The target, a LuxR-family regulatory protein from Mycobacteriales (possibly a single domain of it): MSTTLNHLLHRPHAPRPRITAATAALQAPVARPALIRPTLSAREIEVLLRWLHCDSKSAVAADMYLSLGTVNTHLARIRAKYAQVGRAAPTKAALVARAVQDGLISIDEL

The starting binder, an antibody Fv: VH: QVQLVQSGAEVKKPGASVKVSCKAFGYTFTNNFMHWVRQAPGQGLEWVGWILRSTGNTNYAQKFQGRVTMTRDTSISTAYMELSRLRSDDTAVYYCARHDLSPPPSGIWGQGTMVTVSS VL: DIQMTQSPSSVSASVGDRVTIACRASESIDDVLNWYQQRPGKAPQLLIYAASNLASGVPSRFSGSGSGTDFTLTINSLQPEDFATYYCQQGFSDPLTFGGGTKLEIK

Co-folded model of the target and the binder:
Amino acid sequence: MSTTLNHLLHRPHAPRPRITAATAALQAPVARPALIRPTLSAREIEVLLRWLHCDSKSAVAADMYLSLGTVNTHLARIRAKYAQVGRAAPTKAALVARAVQDGLISIDEL
Amino acid sequence: QVQLVQSGAEVKKPGASVKVSCKAFGYTFTNNFMHWVRQAPGQGLEWVGWILRSTGNTNYAQKFQGRVTMTRDTSISTAYMELSRLRSDDTAVYYCARHDLSPPPSGIWGQGTMVTVSS
Amino acid sequence: DIQMTQSPSSVSASVGDRVTIACRASESIDDVLNWYQQRPGKAPQLLIYAASNLASGVPSRFSGSGSGTDFTLTINSLQPEDFATYYCQQGFSDPLTFGGGTKLEIK
């Protein structure tokens, strides 16, 4: 039973895929630096996670009982912190990827 | 009706460690932070750190970095704070407090655990 | 770290009085400020979040105002159960920090 890359559109499943030595050699560059996690505050994580589930910043502000200005402040700080560690996230989709990579949310929760 | 119940009072000698537990009771499991806050006798409130219960991610106040470890066991809805190399100025009531990710905040605190460090 | 300064440190008042407690942040925290009430021997209880929103079950005689660096908790028509210590707390950034507290005593 071989381990292969899954299609991006569904969620099996299985614990983290095991990549065979042959598969790794075909896919991997020579080296990949470890992901550096920015130090996000509790408030920044809260705003980030709510943002990932909302269609607008105004909805985030309403849901969290915060001003729109405060929501914008935190989102800007989150993006700046990711940029500072070389993992800029200029779009919402990029922020989703960063949150999943850093263990703040799983794809199944989206 | 969610509530947080903490472990009982502890008396420790300088240099020892203490591990305080905080068990959540109720039907609703939510993804949230568990904050730890302490209060020395007659003093104000001091933040120790948080753990995000779903992922185990933590952040600690600088003065506790290297001496505190926060963990959780999701199977029994329990969070832990362990503080090592205790000093007399670690004598305090230690509270766990739930920080809801969805407003309005519940404002739920544990009853507190007195930790006394004396020679 | 953001320092939170409360004033006064204590206040004596009578039932029915109006009491105002001030909280100042060392830098802007926008509207991300909580107020807690702590009765002797008890855990703190959340009164107000995001500067002006009453927590569940908190009587309307409590109100909060402010943004940026200057915040105020007001208690209108003081009741016997309101004699406690009050703390402000910023939630804007880690580390979370508290004011030094204001002890409200019966005159």

The site is made of helices and their neighbouring loops. At the start, heavy-chain Phe33 and Trp50 rest against target Ala42 and Ile45, while heavy-chain Thr55 meets the loop at target Gly103 and Leu104. The light chain covers target Ser41, Tyr65 and the helical stretch from Thr70 to Arg77.

Residues are numbered sequentially along each chain, without an antibody numbering scheme. Each step mutates the parent, meaning the best design so far. All structures and binding outcomes here are computed, and none is measured.

Is heavy-chain Asn57Asp + light-chain Asn53Tyr predicted to weaken or strengthen the binder's grip? It strengthens the predicted grip, and both mutations pass into the parent. In CDR-H2, heavy-chain Asn57 only grazes the target, whereas the negatively charged aspartate forms a salt bridge with target Arg37. Light-chain residue 53 lies against target Tyr65 before and after, but now offers an aromatic ring. Either change could account for the gain.

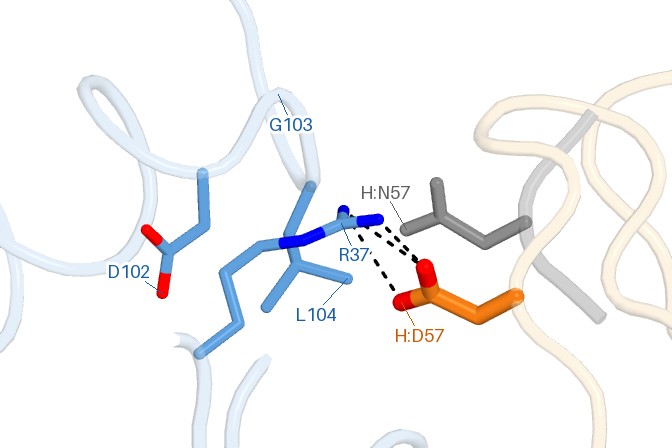
Heavy-chain Asn57Asp, with the old side chain in gray, the new one in orange, and target Arg37, Asp102, Gly103 and Leu104 in blue. Dashes in these pictures mark polar contacts in a single prediction; the text goes by what most predictions agree on, which may be fewer bonds.

Is heavy-chain Phe33His predicted to improve on the parent? No, it is a step backward, and the phenylalanine stays. Histidine at this CDR-H1 position still touches target Ala42 and Ile45 but loses Glu46, and heavy-chain Leu101 lets go of target Arg43 and Glu46. A smaller, more polar ring probably suits the nonpolar part of this helix less well.

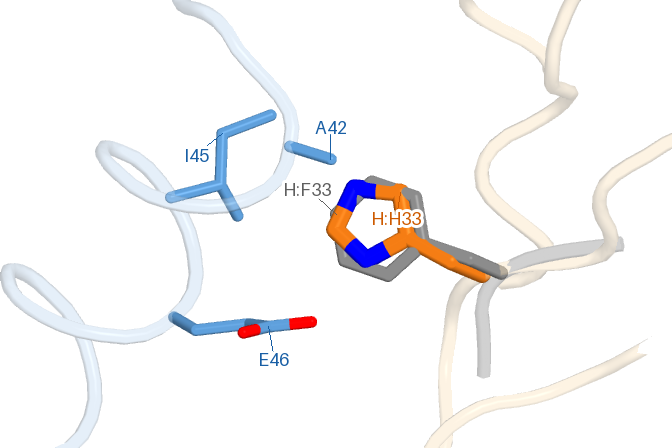
Heavy-chain Phe33His beside target Ala42, Ile45 and Glu46.

Is heavy-chain Asp100Ser + light-chain Asp30Ser beneficial, detrimental or neutral in the model? It is detrimental, so neither is kept. In CDR-H3, the serine removes a negative charge close to target Glu46, which might be expected to help. In CDR-L1, the other serine preserves the packing and hydrogen bond with target Thr70. These contacts do not explain the decline.

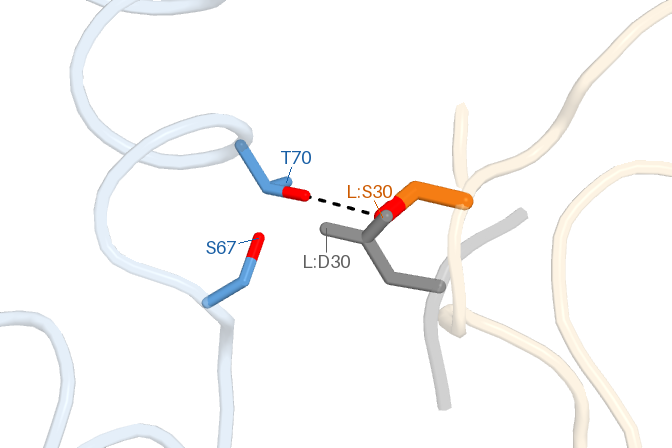
Light-chain Asp30Ser with target Ser67 and Thr70.

If heavy-chain Asp57Asn + light-chain Asp30Leu were the only difference from the parent, would predicted binding remain the same? No, it would decrease, and the parent stands. The heavy-chain reversion gives up the salt bridge to target Arg37. The leucine lies against target Thr70 and Thr73 but has no polar group to bond with them, although light-chain Asp31 picks up a hydrogen bond to target Thr70. Either lost polar link may matter.

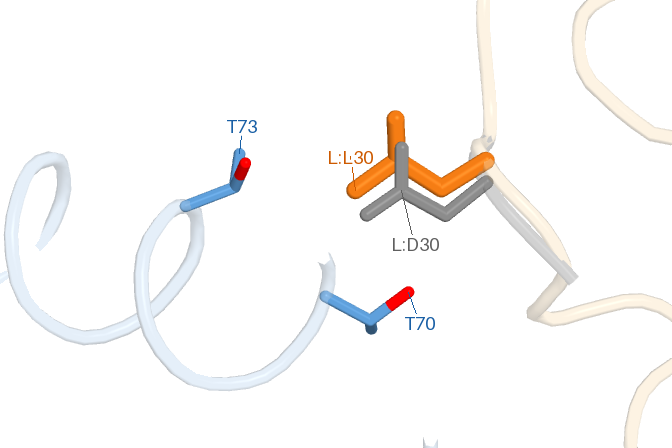
Light-chain Asp30Leu near target Thr70 and Thr73, with the old binder laid onto the new pose.

Is it true that heavy-chain Asn32Ser + Ser54Arg would leave binding unaffected? No, predicted binding rises, and this variant becomes the parent. Heavy-chain residue 32 makes no lasting contact in either form, and neither does Ser54. The long CDR-H2 arginine, however, hydrogen-bonds to the backbone of target Gly103, lies along Leu104 and Ile105, and pairs its charge with Glu109. It is the likelier contributor, though it is not tested alone. At target Glu46, a hydrogen bond from heavy-chain His99 also replaces the one from heavy-chain Leu101.

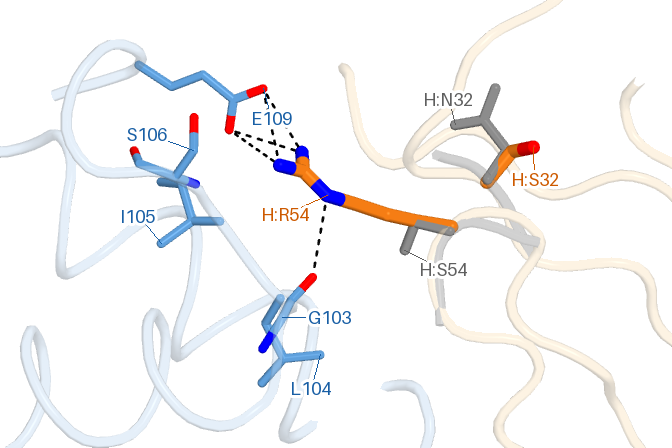
Heavy-chain Asn32Ser + Ser54Arg with target Gly103, Leu104, Ile105 and Glu109.

Does light-chain Asp30Ser + Ala50Met weaken or strengthen the modelled grip? It weakens it, and both mutations are dropped. This time the serine only brushes target Leu66 and Thr70, without the aspartate's hydrogen bond. The CDR-L2 methionine meets target Tyr65 as alanine does, so its extra bulk finds no new partner. Heavy-chain Trp50 also loses touch with target Ser41.

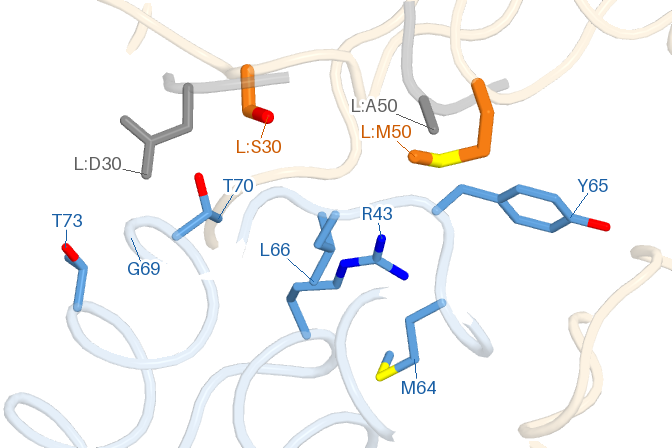
Light-chain Asp30Ser + Ala50Met among target residues including Tyr65, Leu66 and Thr70.

Is heavy-chain Leu52Arg expected to be an improvement on the parent? No, it is a large step backward, and leucine remains. The CDR-H2 leucine only skims target Ile45 and Leu104. Arginine adds a hydrogen bond to the backbone of target Leu104, but heavy-chain Arg54 and Thr55 both lose their packing against that residue. The new bond seems to come at the cost of its neighbours' fit.

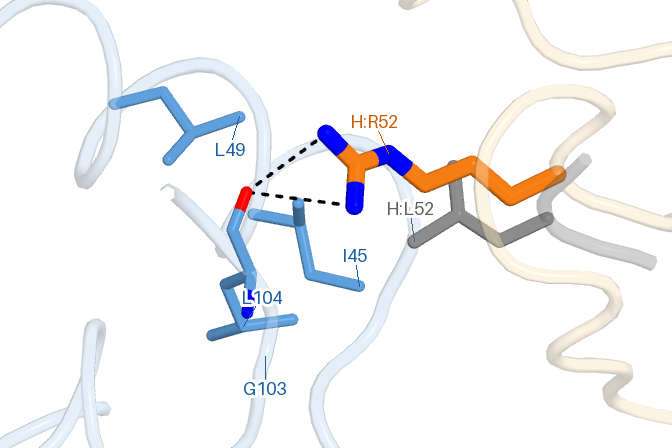
Heavy-chain Leu52Arg with target Ile45, Leu49, Gly103 and Leu104.

Which describes the predicted effect of light-chain Gly91Leu: beneficial, detrimental or neutral? Neutral, so the parent keeps its glycine. Either residue at this CDR-L3 position makes only glancing contact with target Arg43. Elsewhere, heavy-chain Asn31 gains a hydrogen bond to the backbone of target Leu104, while heavy-chain Trp50 loses target Ser41.

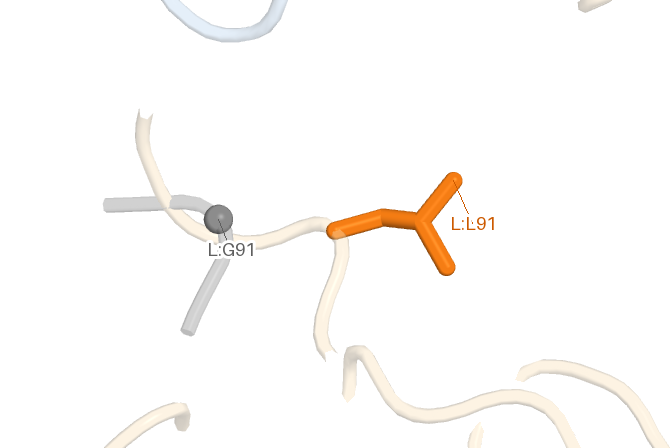
Light-chain Gly91Leu, with no target residue close enough to draw.

With light-chain Asp30Gln + Asp94Ile as the only change, would predicted binding hold steady? No, it would decrease sharply, and the pair is discarded. In the parent, light-chain Asp30 hydrogen-bonds to target Thr70, and light-chain Asp94 sits against target Ser41. The variant cannot be placed reliably on the target, so its contacts are unknown and neither mutation can be singled out.

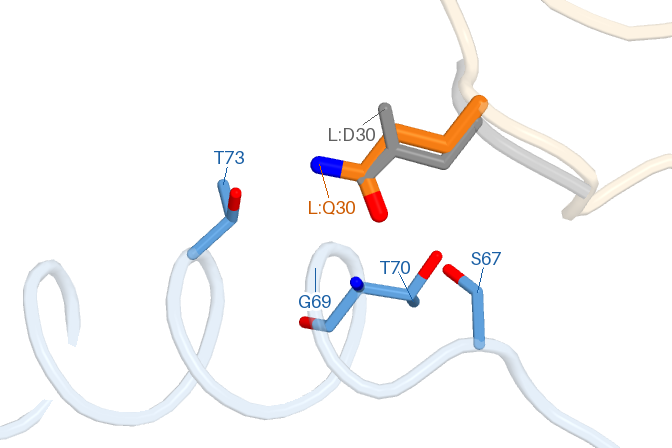
Light-chain Asp30Gln laid onto the parent's pose, near target Ser67, Thr70 and Thr73.

Is it true that light-chain Asp31Glu leaves binding unaffected? No, computed binding rises, and the glutamate is carried forward. In the parent, this CDR-L1 aspartate has no stable hold on the target. Glutamate rests against target Leu66 and hydrogen-bonds to Thr70 and the backbone of Ser67. Since the charge is unchanged, the reach of one extra methylene group probably explains the gain, despite some lost packing elsewhere.

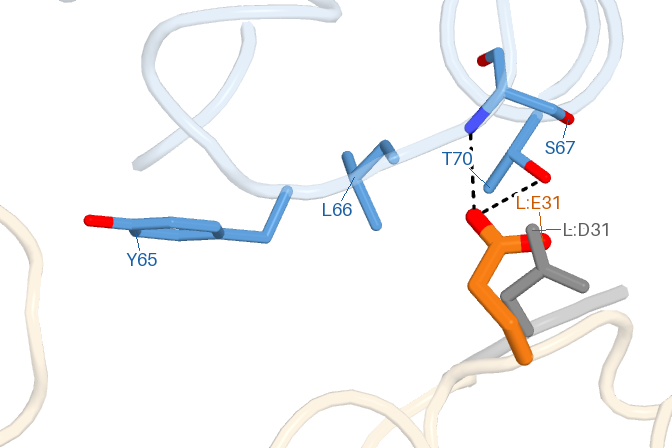
Light-chain Asp31Glu with target Tyr65, Leu66, Ser67 and Thr70.

Does heavy-chain Leu52Arg + Asp100His loosen or tighten the predicted grip? It loosens it greatly, and the parent is retained. The arginine trades leucine's contact with target Ile45 for a bond to the backbone of Leu104, and heavy-chain Arg54 and Thr55 again lose their packing there. The new histidine finds no steady partner, and heavy-chain His99 loses its hydrogen bond to target Glu46. The disruption in CDR-H2 resembles that from the arginine alone.

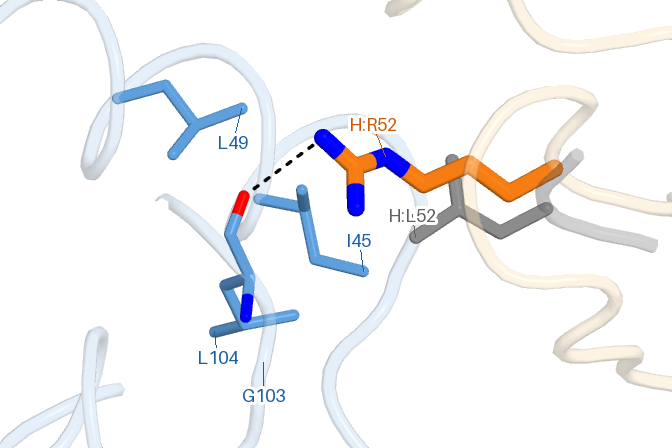
Heavy-chain Leu52Arg beside target Ile45, Leu49, Gly103 and Leu104.

Is heavy-chain Asp100His + Ser102Thr predicted to do better than the parent? No, it is a step backward, and neither is adopted. The histidine, like the aspartate, only grazes target Glu46, while the threonine loses serine's faint contact with target Arg50. Such small changes in CDR-H3 offer no clear explanation.

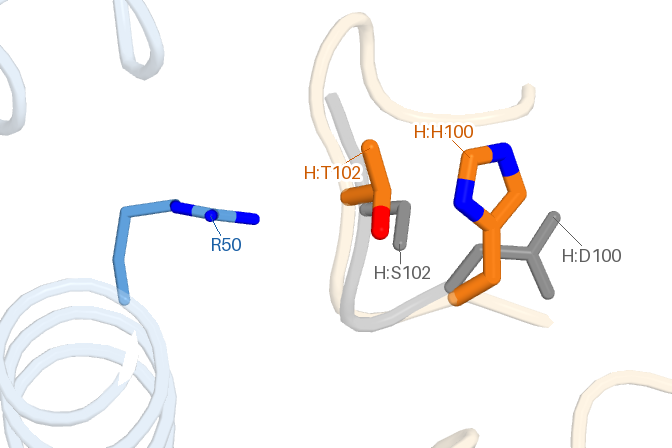
Heavy-chain Asp100His + Ser102Thr with target Arg50.

Is the computed effect of heavy-chain Asn31Ser beneficial, detrimental or neutral? Detrimental, so asparagine stays. Neither residue at this CDR-H1 position holds the target steadily. Several other binder residues gain packing, but heavy-chain His99 loses both its hydrogen bond and its packing with target Glu46, which suggests an indirect cost.

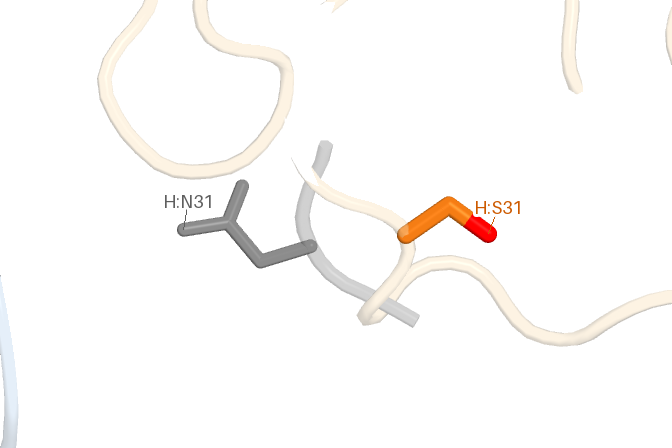
Heavy-chain Asn31Ser, with no target residue near enough to show.

If only heavy-chain Asp100Ser + Ser102Ala distinguished a variant from the parent, would modelled binding be the same? No, it would decrease, and the parent carries on. The new serine loses aspartate's slight contact with target Glu46, and the alanine remains at the fringe of target Arg50. Heavy-chain His99 no longer presses against target Glu46, but other contacts appear, leaving the cause uncertain.

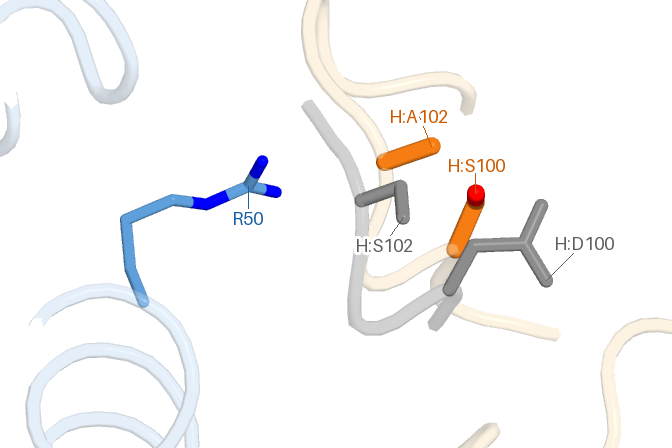
Heavy-chain Asp100Ser + Ser102Ala with target Arg50.

Is it true that heavy-chain Ser102Thr alone would leave predicted binding unaffected? Yes, it is essentially unaffected, and the mutation is not taken up. Both side chains barely reach target Arg50. This points to heavy-chain Asp100His, alone or in combination, as the source of the loss when the two are paired.

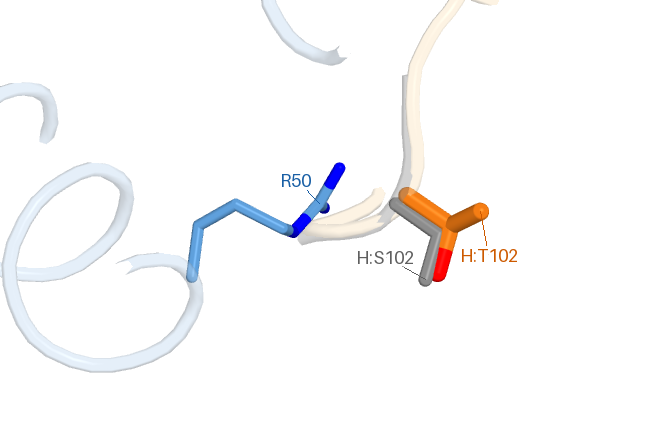
Heavy-chain Ser102Thr beside target Arg50.

Is heavy-chain Arg54Ser + light-chain Tyr53Arg expected to weaken or strengthen the grip? It weakens the predicted grip greatly, and neither is kept. The serine forfeits all of arginine's contacts with target Gly103, Leu104, Ile105 and Glu109. The new light-chain arginine still lies against target Tyr65. The heavy-chain loss looks like the main cause, although removing the aromatic ring may contribute.

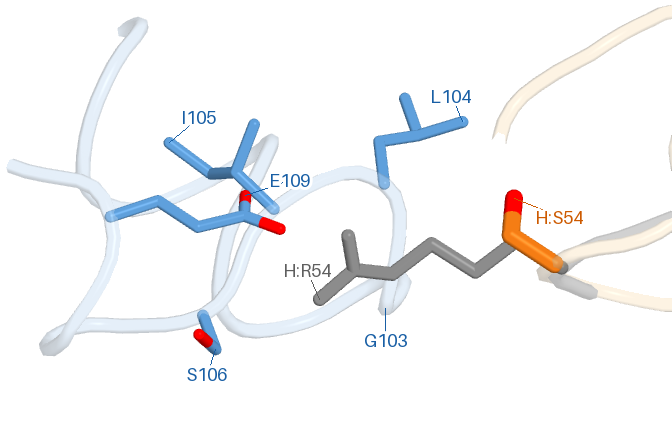
Heavy-chain Arg54Ser with target Gly103, Leu104, Ile105 and Glu109.

The best design overall carries heavy-chain Asn32Ser + Ser54Arg + Asn57Asp and light-chain Asp31Glu + Asn53Tyr. It is predicted to bind far better than the starting design, and its interface is modelled with confidence.

Its sequence: VH: QVQLVQSGAEVKKPGASVKVSCKAFGYTFTNSFMHWVRQAPGQGLEWVGWILRRTGDTNYAQKFQGRVTMTRDTSISTAYMELSRLRSDDTAVYYCARHDLSPPPSGIWGQGTMVTVSS VL: DIQMTQSPSSVSASVGDRVTIACRASESIDEVLNWYQQRPGKAPQLLIYAASYLASGVPSRFSGSGSGTDFTLTINSLQPEDFATYYCQQGFSDPLTFGGGTKLEIK

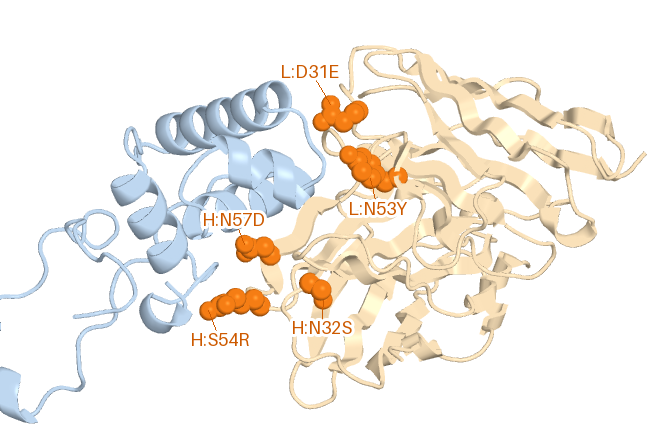
The final complex, with the target in pale blue, the binder in pale orange, and side chains that differ from the start as orange spheres.

Against this target, the predictions favor nonpolar packing supported by well-placed charges. Heavy-chain Phe33, Trp50 and Leu52 cover the patch around target Ile45, while light-chain Tyr49 and Tyr53 and heavy-chain Pro103 gather at target Tyr65. Light-chain Phe92, never varied here, lies along the helix bearing target His74. The favored polar side chains are a long, positive one at heavy-chain 54 for target Glu109, an acid at heavy-chain 57 for target Arg37, and an acid at light-chain 31 long enough to reach target Ser67 and Thr70.

The predictions argue against arginine at heavy-chain 52, histidine at heavy-chain 33 and serine at heavy-chain 31, and suggest preserving the link from heavy-chain His99 to target Glu46. They also favor keeping heavy-chain Asp100 and light-chain Asp30 and Asp94, though these are changed only in pairs. Extra bulk at light-chain 91 or heavy-chain 102, where it scarcely reaches the target, brings no predicted gain.